# Design review of a nanobody against a Treponema BrnT family toxin

This site on the BrnT family toxin from Treponema posed a problem of mixed chemistry. Helical tyrosines, leucines and an isoleucine offered nonpolar surface, but arginines lay among them, and a neighbouring loop and strand carried acidic and amide groups. A binder had to cover the nonpolar parts while leaving the polar groups with either a partner or access to water.

Target sequence: MEWDKAKNELNIRKHGISFDEASEIFNDPNLIEFFDSAHSTECEARYICYGVTSKYLVLAVVYTDRCGNIRLISARKASGKERDIYYDRLRAIYNSL

Starting nanobody (VHH) sequence: EVQLVESGGRLVRTGGSLRLSCAASGFTSRIRAMGWFRQAPGKEREVVAAIFSSVDFTWHADFVKGRFTISRDNAKNTVYLQMNSLKPEDTAVYYCAALVALRLGGFDNERYWGQGTQVTVSS

Computed backbone of the complex, before any changes:
Amino acid sequence: MEWDKAKNELNIRKHGISFDEASEIFNDPNLIEFFDSAHSTECEARYICYGVTSKYLVLAVVYTDRCGNIRLISARKASGKERDIYYDRLRAIYNSL
Amino acid sequence: EVQLVESGGRLVRTGGSLRLSCAASGFTSRIRAMGWFRQAPGKEREVVAAIFSSVDFTWHADFVKGRFTISRDNAKNTVYLQMNSLKPEDTAVYYCAALVALRLGGFDNERYWGQGTQVTVSS
């Protein structure tokens, strides 16, 4: 997993979230991922994800996938609506037990 | 892909305590939730308690609230059910279950069951 150092620094200034912290959400088995067809190309798929860090903070993370090479683009705290989507997934898991 | 092994079931007296363990092995990084179920003779299997991997969130059925507590040791990939104030009505085979993500970011799950552990509460 990789990222542009300048983008990471910008992300910290804008959102208070480092890409190191953001990368933790990929350990979340309840990660939600959406394909971003508007910003994807044949050579580079772009995704928007909701997941939690080790401290249970729900993030919204954008990344690209180019031939298996995962590159973080931006990361921020999830909005109220985005957290609702995440917790609705957990509720669906609970109800399927 | 995931194996679950329950332990700790035994005969105990009414009012006693017991702790059940469920050790998960295999591809445990994709476990979304684990839970305890029980099935008494002639009855349907029912959920007792559940715990999620991503958040500090547990759920307990009303019939065990205040008496049973589910917990997790992430380092051991083990989930516990602490059972206090046991009643004859708690007599059942207790099963561990796990919901496992088929792929990261996807919606689909696969359910795995343990073999069960017998809990018998005598009068």

Residues are numbered sequentially along each chain, without an antibody numbering scheme. Nothing was measured: the structures were predicted, and every effect on binding was a computed judgement of the predicted interface. Each candidate was made from and compared with the working design, the best one up to that point.

1. R103P replaced a CDR3 arginine that formed a salt bridge with target E33. The candidate scored far below the starting design and was set aside. The nanobody could no longer be placed reliably on the target. Proline both removes the charge and restricts the backbone, so the lost salt bridge, a distorted loop or both may have been responsible.

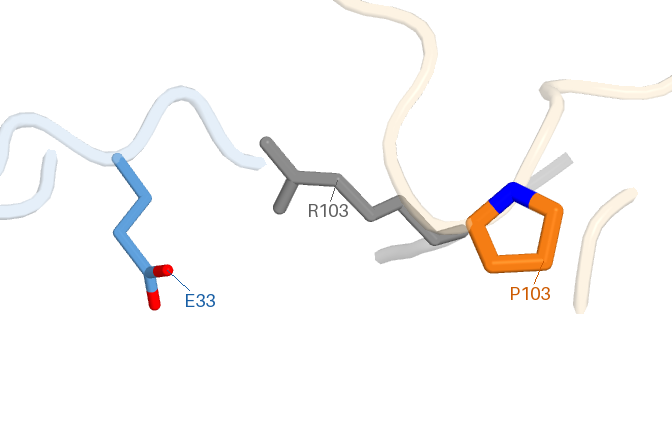
R103P is laid onto the earlier design's pose near target E33, with the old side chain gray, the new one orange and the target's residues blue. Only one of the repeated predictions is pictured each time, with dashes for its possible hydrogen bonds; a bond that most other predictions lack is treated as absent in the text.

2. F52P changed a CDR2 phenylalanine that rested against target L90 and Y94. The modelled interface improved, and this became the working design. P52 kept only the Y94 contact, and binder S54 lost its hydrogen bond to target D28. However, binder A50 now met target Y94, while binder F57 reached target Y87 and made a backbone hydrogen bond to Y94. Removing the bulky ring probably let the rest of CDR2 settle against the helix.

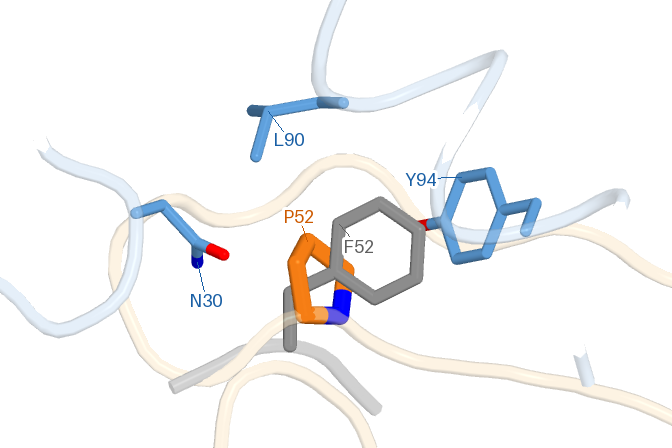
F52P is shown with target N30, L90 and Y94.

3. S53I and S54I were made together in CDR2. S53 only grazed target P29 and N30, whereas S54 hydrogen-bonded to target N30 and Y86. The predicted effect was negative, and neither edit was kept. I53 barely reached P29, while I54 lay against target D28, P29, V52 and Y56 and made a backbone hydrogen bond to Y56. The S54 bonds were gone, as were those from binder R32 to target N30 and from binder R111 to target L97. The added packing apparently did not repay the polar losses, though the two edits could not be separated.

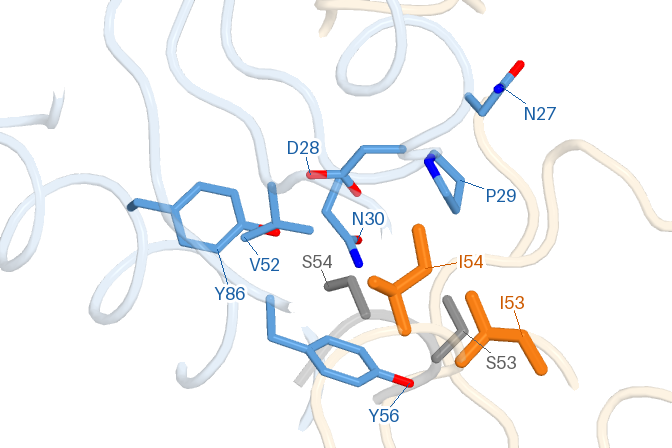
S53I and S54I are shown with target N27, D28, P29, N30, V52, Y56 and Y86.

4. L99F enlarged a CDR3 leucine that sat against target I93, S96 and L97. The modelled interface deteriorated sharply, so leucine stayed. No dependable binding pose emerged from which to read new contacts. A rigid aromatic ring may have been too large or the wrong shape for this patch, despite being nonpolar.

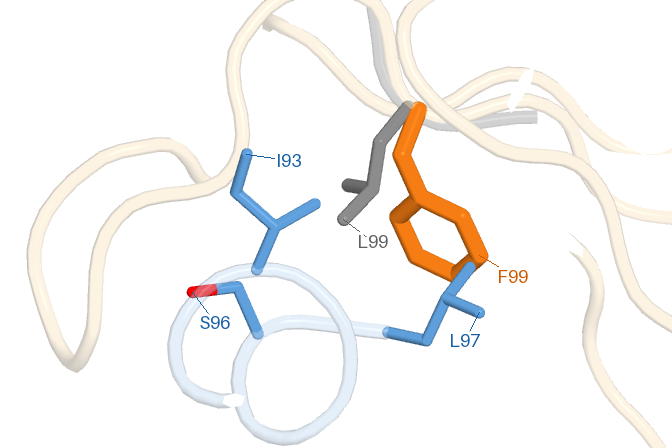
L99F is laid onto the earlier design's pose beside target I93, S96 and L97.

5. L99K put a lysine in place of the same leucine, next to target I93, S96 and L97. It was predicted to be very harmful and was dropped. Again the complex could not be modelled with confidence. Burying a charge against nonpolar side chains is costly, and together with the phenylalanine result this suggested that both shape and hydrophobicity mattered here.

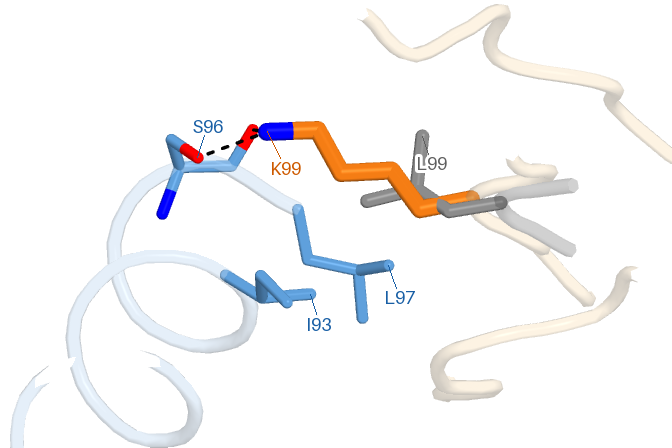
L99K is shown with target I93, S96 and L97.

6. F57L exchanged the CDR2 phenylalanine that touched target Y87 and bonded through its backbone to target Y94. This candidate scored above the working design and replaced it. L57 retained both interactions and also reached target L90. A branched aliphatic side chain probably fitted the helix surface more closely than a flat ring.

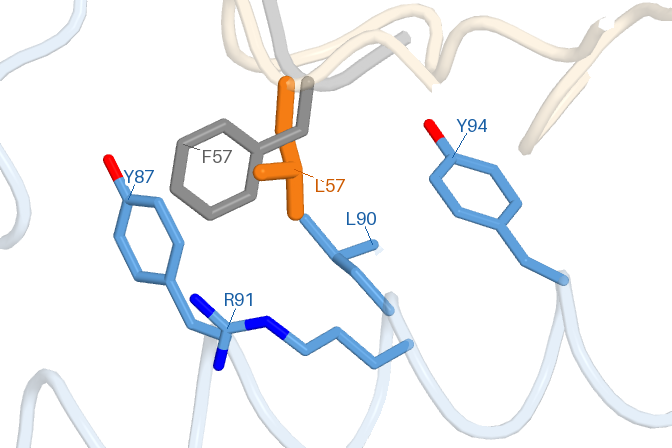
F57L is shown with target Y87, L90, R91 and Y94.

7. A50F and L57A redistributed bulk within CDR2. A50 had touched target Y94, and L57 had covered target Y87 and L90 while bonding to Y94. The modelled interface deteriorated, and the pair was discarded. F50 contacted target I93, Y94 and L97, and binder V55 picked up L90, but A57 had no stable contact. Losing the leucine may have outweighed these gains, although the effect of A50F alone remained unknown.

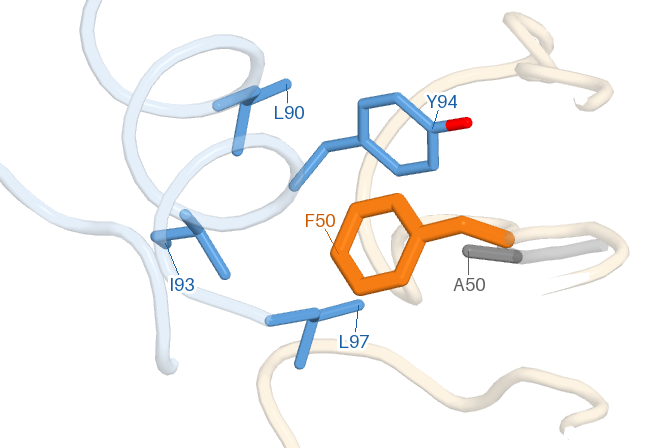
A50F is shown with target L90, I93, Y94 and L97.

8. P52L replaced the CDR2 proline, which by then touched both target L90 and Y94. The edit was predicted to be harmless but offered no gain, so proline stayed. L52 held the same contacts, and binder S54 gained a hydrogen bond to target D28 and contact with target N30. In exchange, binder V55 left target Y87, and binder L57 lost its L90 contact and its backbone bond to Y94. Gains at the target's loop seemed to offset losses along its helix.

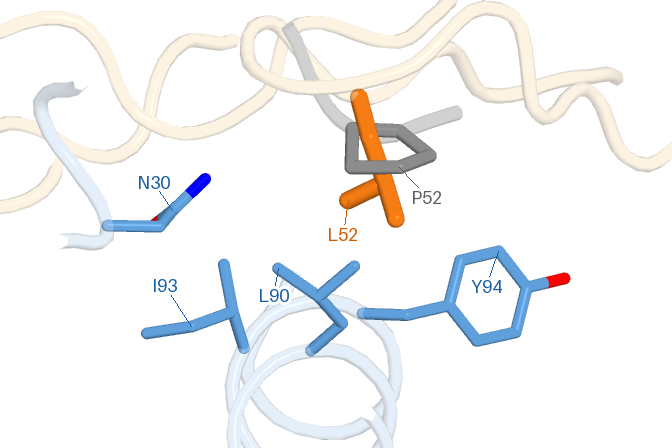
P52L is shown with target N30, L90, I93 and Y94.

9. P52A put alanine in place of that proline beside target L90 and Y94. The predicted effect was positive, and the edit was carried forward. A52 lay against L90 and formed a backbone hydrogen bond to Y94. Alanine has the backbone NH that proline lacks and is much smaller than leucine or phenylalanine, a combination that plausibly let the main chain approach and pair with the tyrosine.

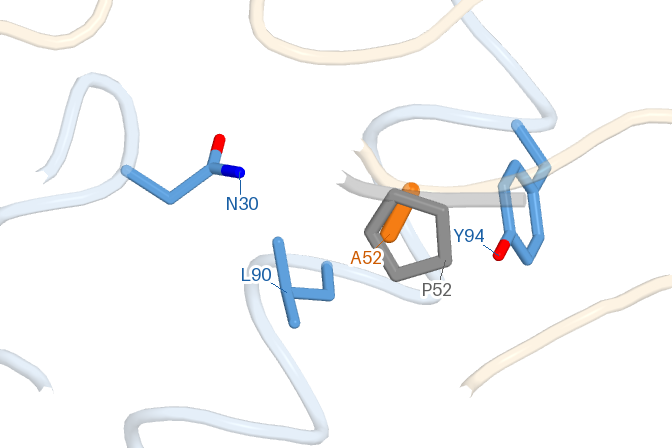
P52A is shown with target N30, L90 and Y94.

10. R32V shortened a CDR1 arginine that contacted target P29, N30 and I93, hydrogen-bonded to the P29 backbone and used its own backbone to bond with N30. The candidate scored below the working design and was not kept. V32 preserved all of this except the bond to P29. Elsewhere, binder S54 bonded to target D28 and binder V55 met target V52, while binder L99 lost target S96. Valine's inability to donate a side-chain hydrogen bond was a likely cause of the decline.

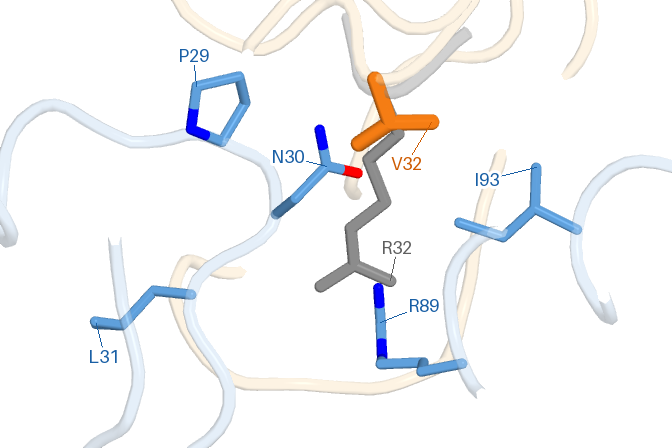
R32V is shown with target P29, N30, L31, R89 and I93.

11. I51F altered a CDR2 isoleucine that only brushed target Y94. It was predicted to be harmful, and isoleucine was retained. F51 made no lasting target contact. Binder S54 gained a bond to target D28, but binder A52 and L57 lost their backbone bonds to Y94, and binder R111 no longer rested on target L97. The larger ring probably acted indirectly, by shifting the CDR2 backbone.

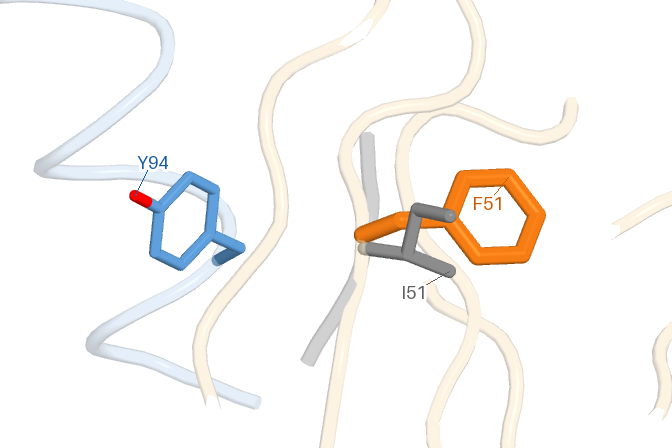
I51F is shown with target Y94.

12. I31L swapped a CDR1 isoleucine, in marginal contact with target P29, for its isomer. The predicted effect was negative, leaving the working design unchanged. The leucine was just as peripheral, and binder A52 gained packing against target Y94. The contacts did not explain this result.

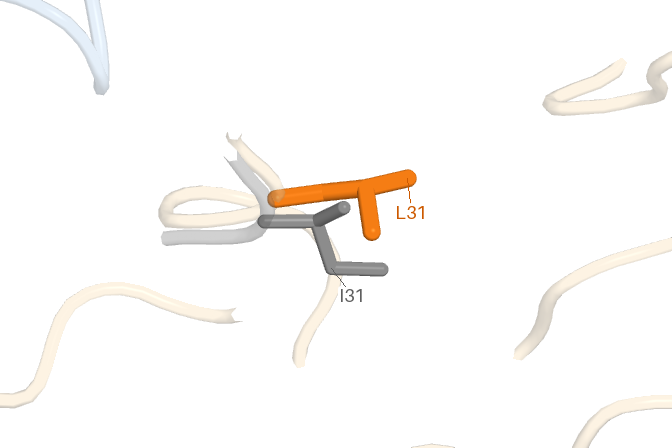
I31L is shown with no target residue close enough to be drawn.

13. R32D reversed the charge of the CDR1 arginine that bonded to target P29 and N30 and touched target I93. This candidate scored far below the working design and was dropped. It yielded no trustworthy pose. Aspartate is short and cannot donate arginine's hydrogen bond to a backbone carbonyl, which may explain why an acid fared poorly even with target R89 nearby.

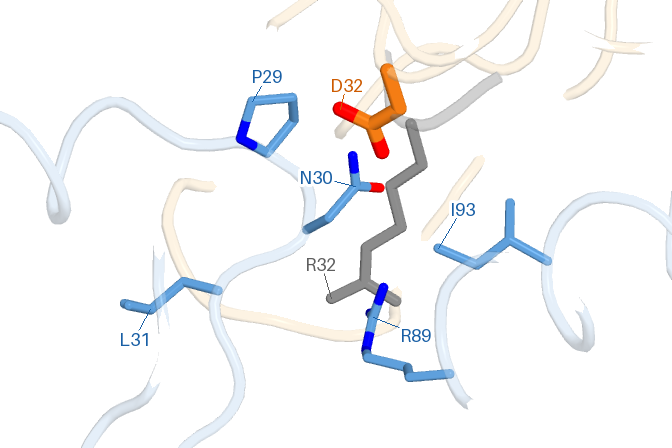
R32D is shown with target P29, N30, L31, R89 and I93.

14. R32F and L99Q changed both the arginine at target P29, N30 and I93 and the leucine at target I93, S96 and L97. The predicted effect was strongly negative, and both original residues stayed. The nanobody's placement was too uncertain to assign contacts. One edit removed a hydrogen-bond donor and the other made a nonpolar contact polar, so either or both could have caused the drop.

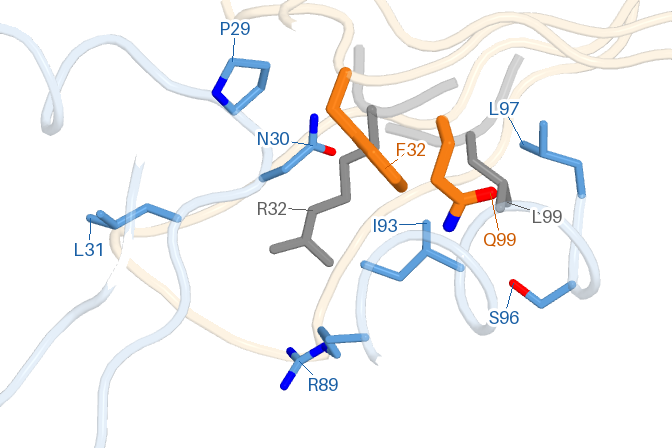
R32F and L99Q are shown with target P29, N30, L31, R89, I93, S96 and L97.

15. M34F in CDR1 was paired with F107Y in CDR3. M34 had scarcely reached target L97, and F107 had lain against target R89. The modelled interface improved, and both edits entered the working design. F34 remained marginal to L97, and Y107 stayed on R89. Binder V55 gained contact with target Y86, while binder R32 lost target I93. Tyrosine may have suited the charged surroundings, or F34 may have firmed up the nanobody's own packing, but neither edit was tested alone.

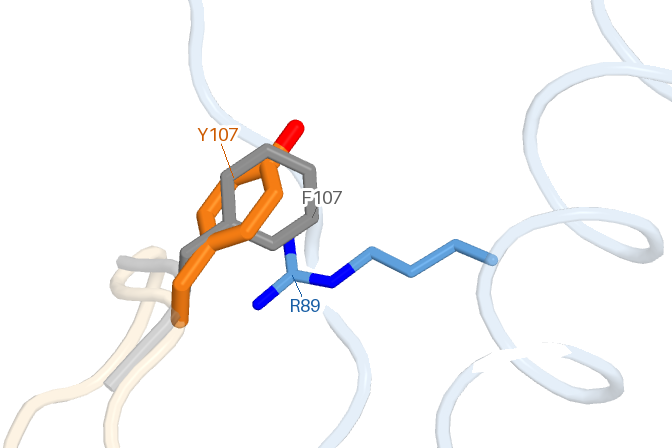
F107Y is shown with target R89.

16. L57A, this time by itself, trimmed a CDR2 leucine that now spanned target Y87, L90, R91 and Y94 and made a backbone bond to Y94. The edit was predicted to be harmful and was not adopted. A57 had no steady hold on the target, although binder R32 regained target I93. The leucine side chain apparently both covered the helix and positioned its own backbone for bonding, consistent with candidate 7.

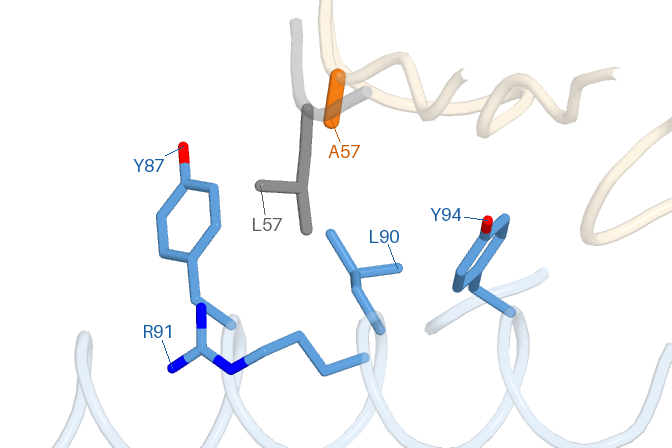
L57A is shown with target Y87, L90, R91 and Y94.

17. R32G and S53A removed the CDR1 side chain at target P29 and N30, along with the hydroxyl of a CDR2 serine that skimmed the same residues. The modelled interface deteriorated greatly, and the working design stood. No reliable pose was obtained. Given the other results at position 32, losing arginine seemed the likelier cause, but a contribution from S53A could not be excluded.

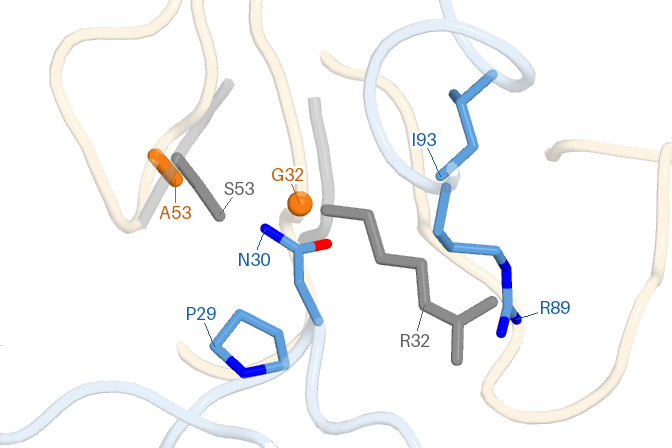
R32G and S53A are shown with target P29, N30, R89 and I93.

The best design overall was candidate 15, which differed from the start by M34F, F52A, F57L and F107Y. It scored far above the starting design, and its interface was predicted with confidence.

Final sequence: EVQLVESGGRLVRTGGSLRLSCAASGFTSRIRAFGWFRQAPGKEREVVAAIASSVDLTWHADFVKGRFTISRDNAKNTVYLQMNSLKPEDTAVYYCAALVALRLGGYDNERYWGQGTQVTVSS

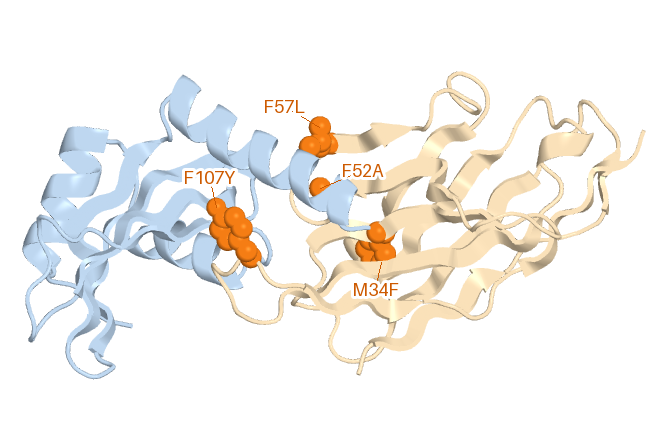
The whole final complex is shown with the target pale blue, the binder pale orange and the side chains that differ from the start as orange spheres.

Along the target's helix, the predictions favored a close CDR2 fit around target Y94. Alanine did best at binder position 52 and leucine at 57, with both backbones bonding to that tyrosine and binder A33, A50 and W59 packed around it. Target I93, S96 and L97 were best served by leucine at binder position 99. Binder F34 and Y107 were favored as a pair.

At the target's polar loop, the predictions favored hydrogen-bonding side chains: binder R32 for the backbone of target P29 and, less certainly, binder S54 for target N30 and Y86. Arginine was strongly preferred to proline at binder position 103, although its salt bridge was not among the final contacts. In the binder, the predictions argued against replacing R32, putting a ring or a positive charge at 99, trimming L57 or making both 53 and 54 bulky and nonpolar. They also favored keeping binder I31 and I51, where edits were costly even though those residues hardly touched the target.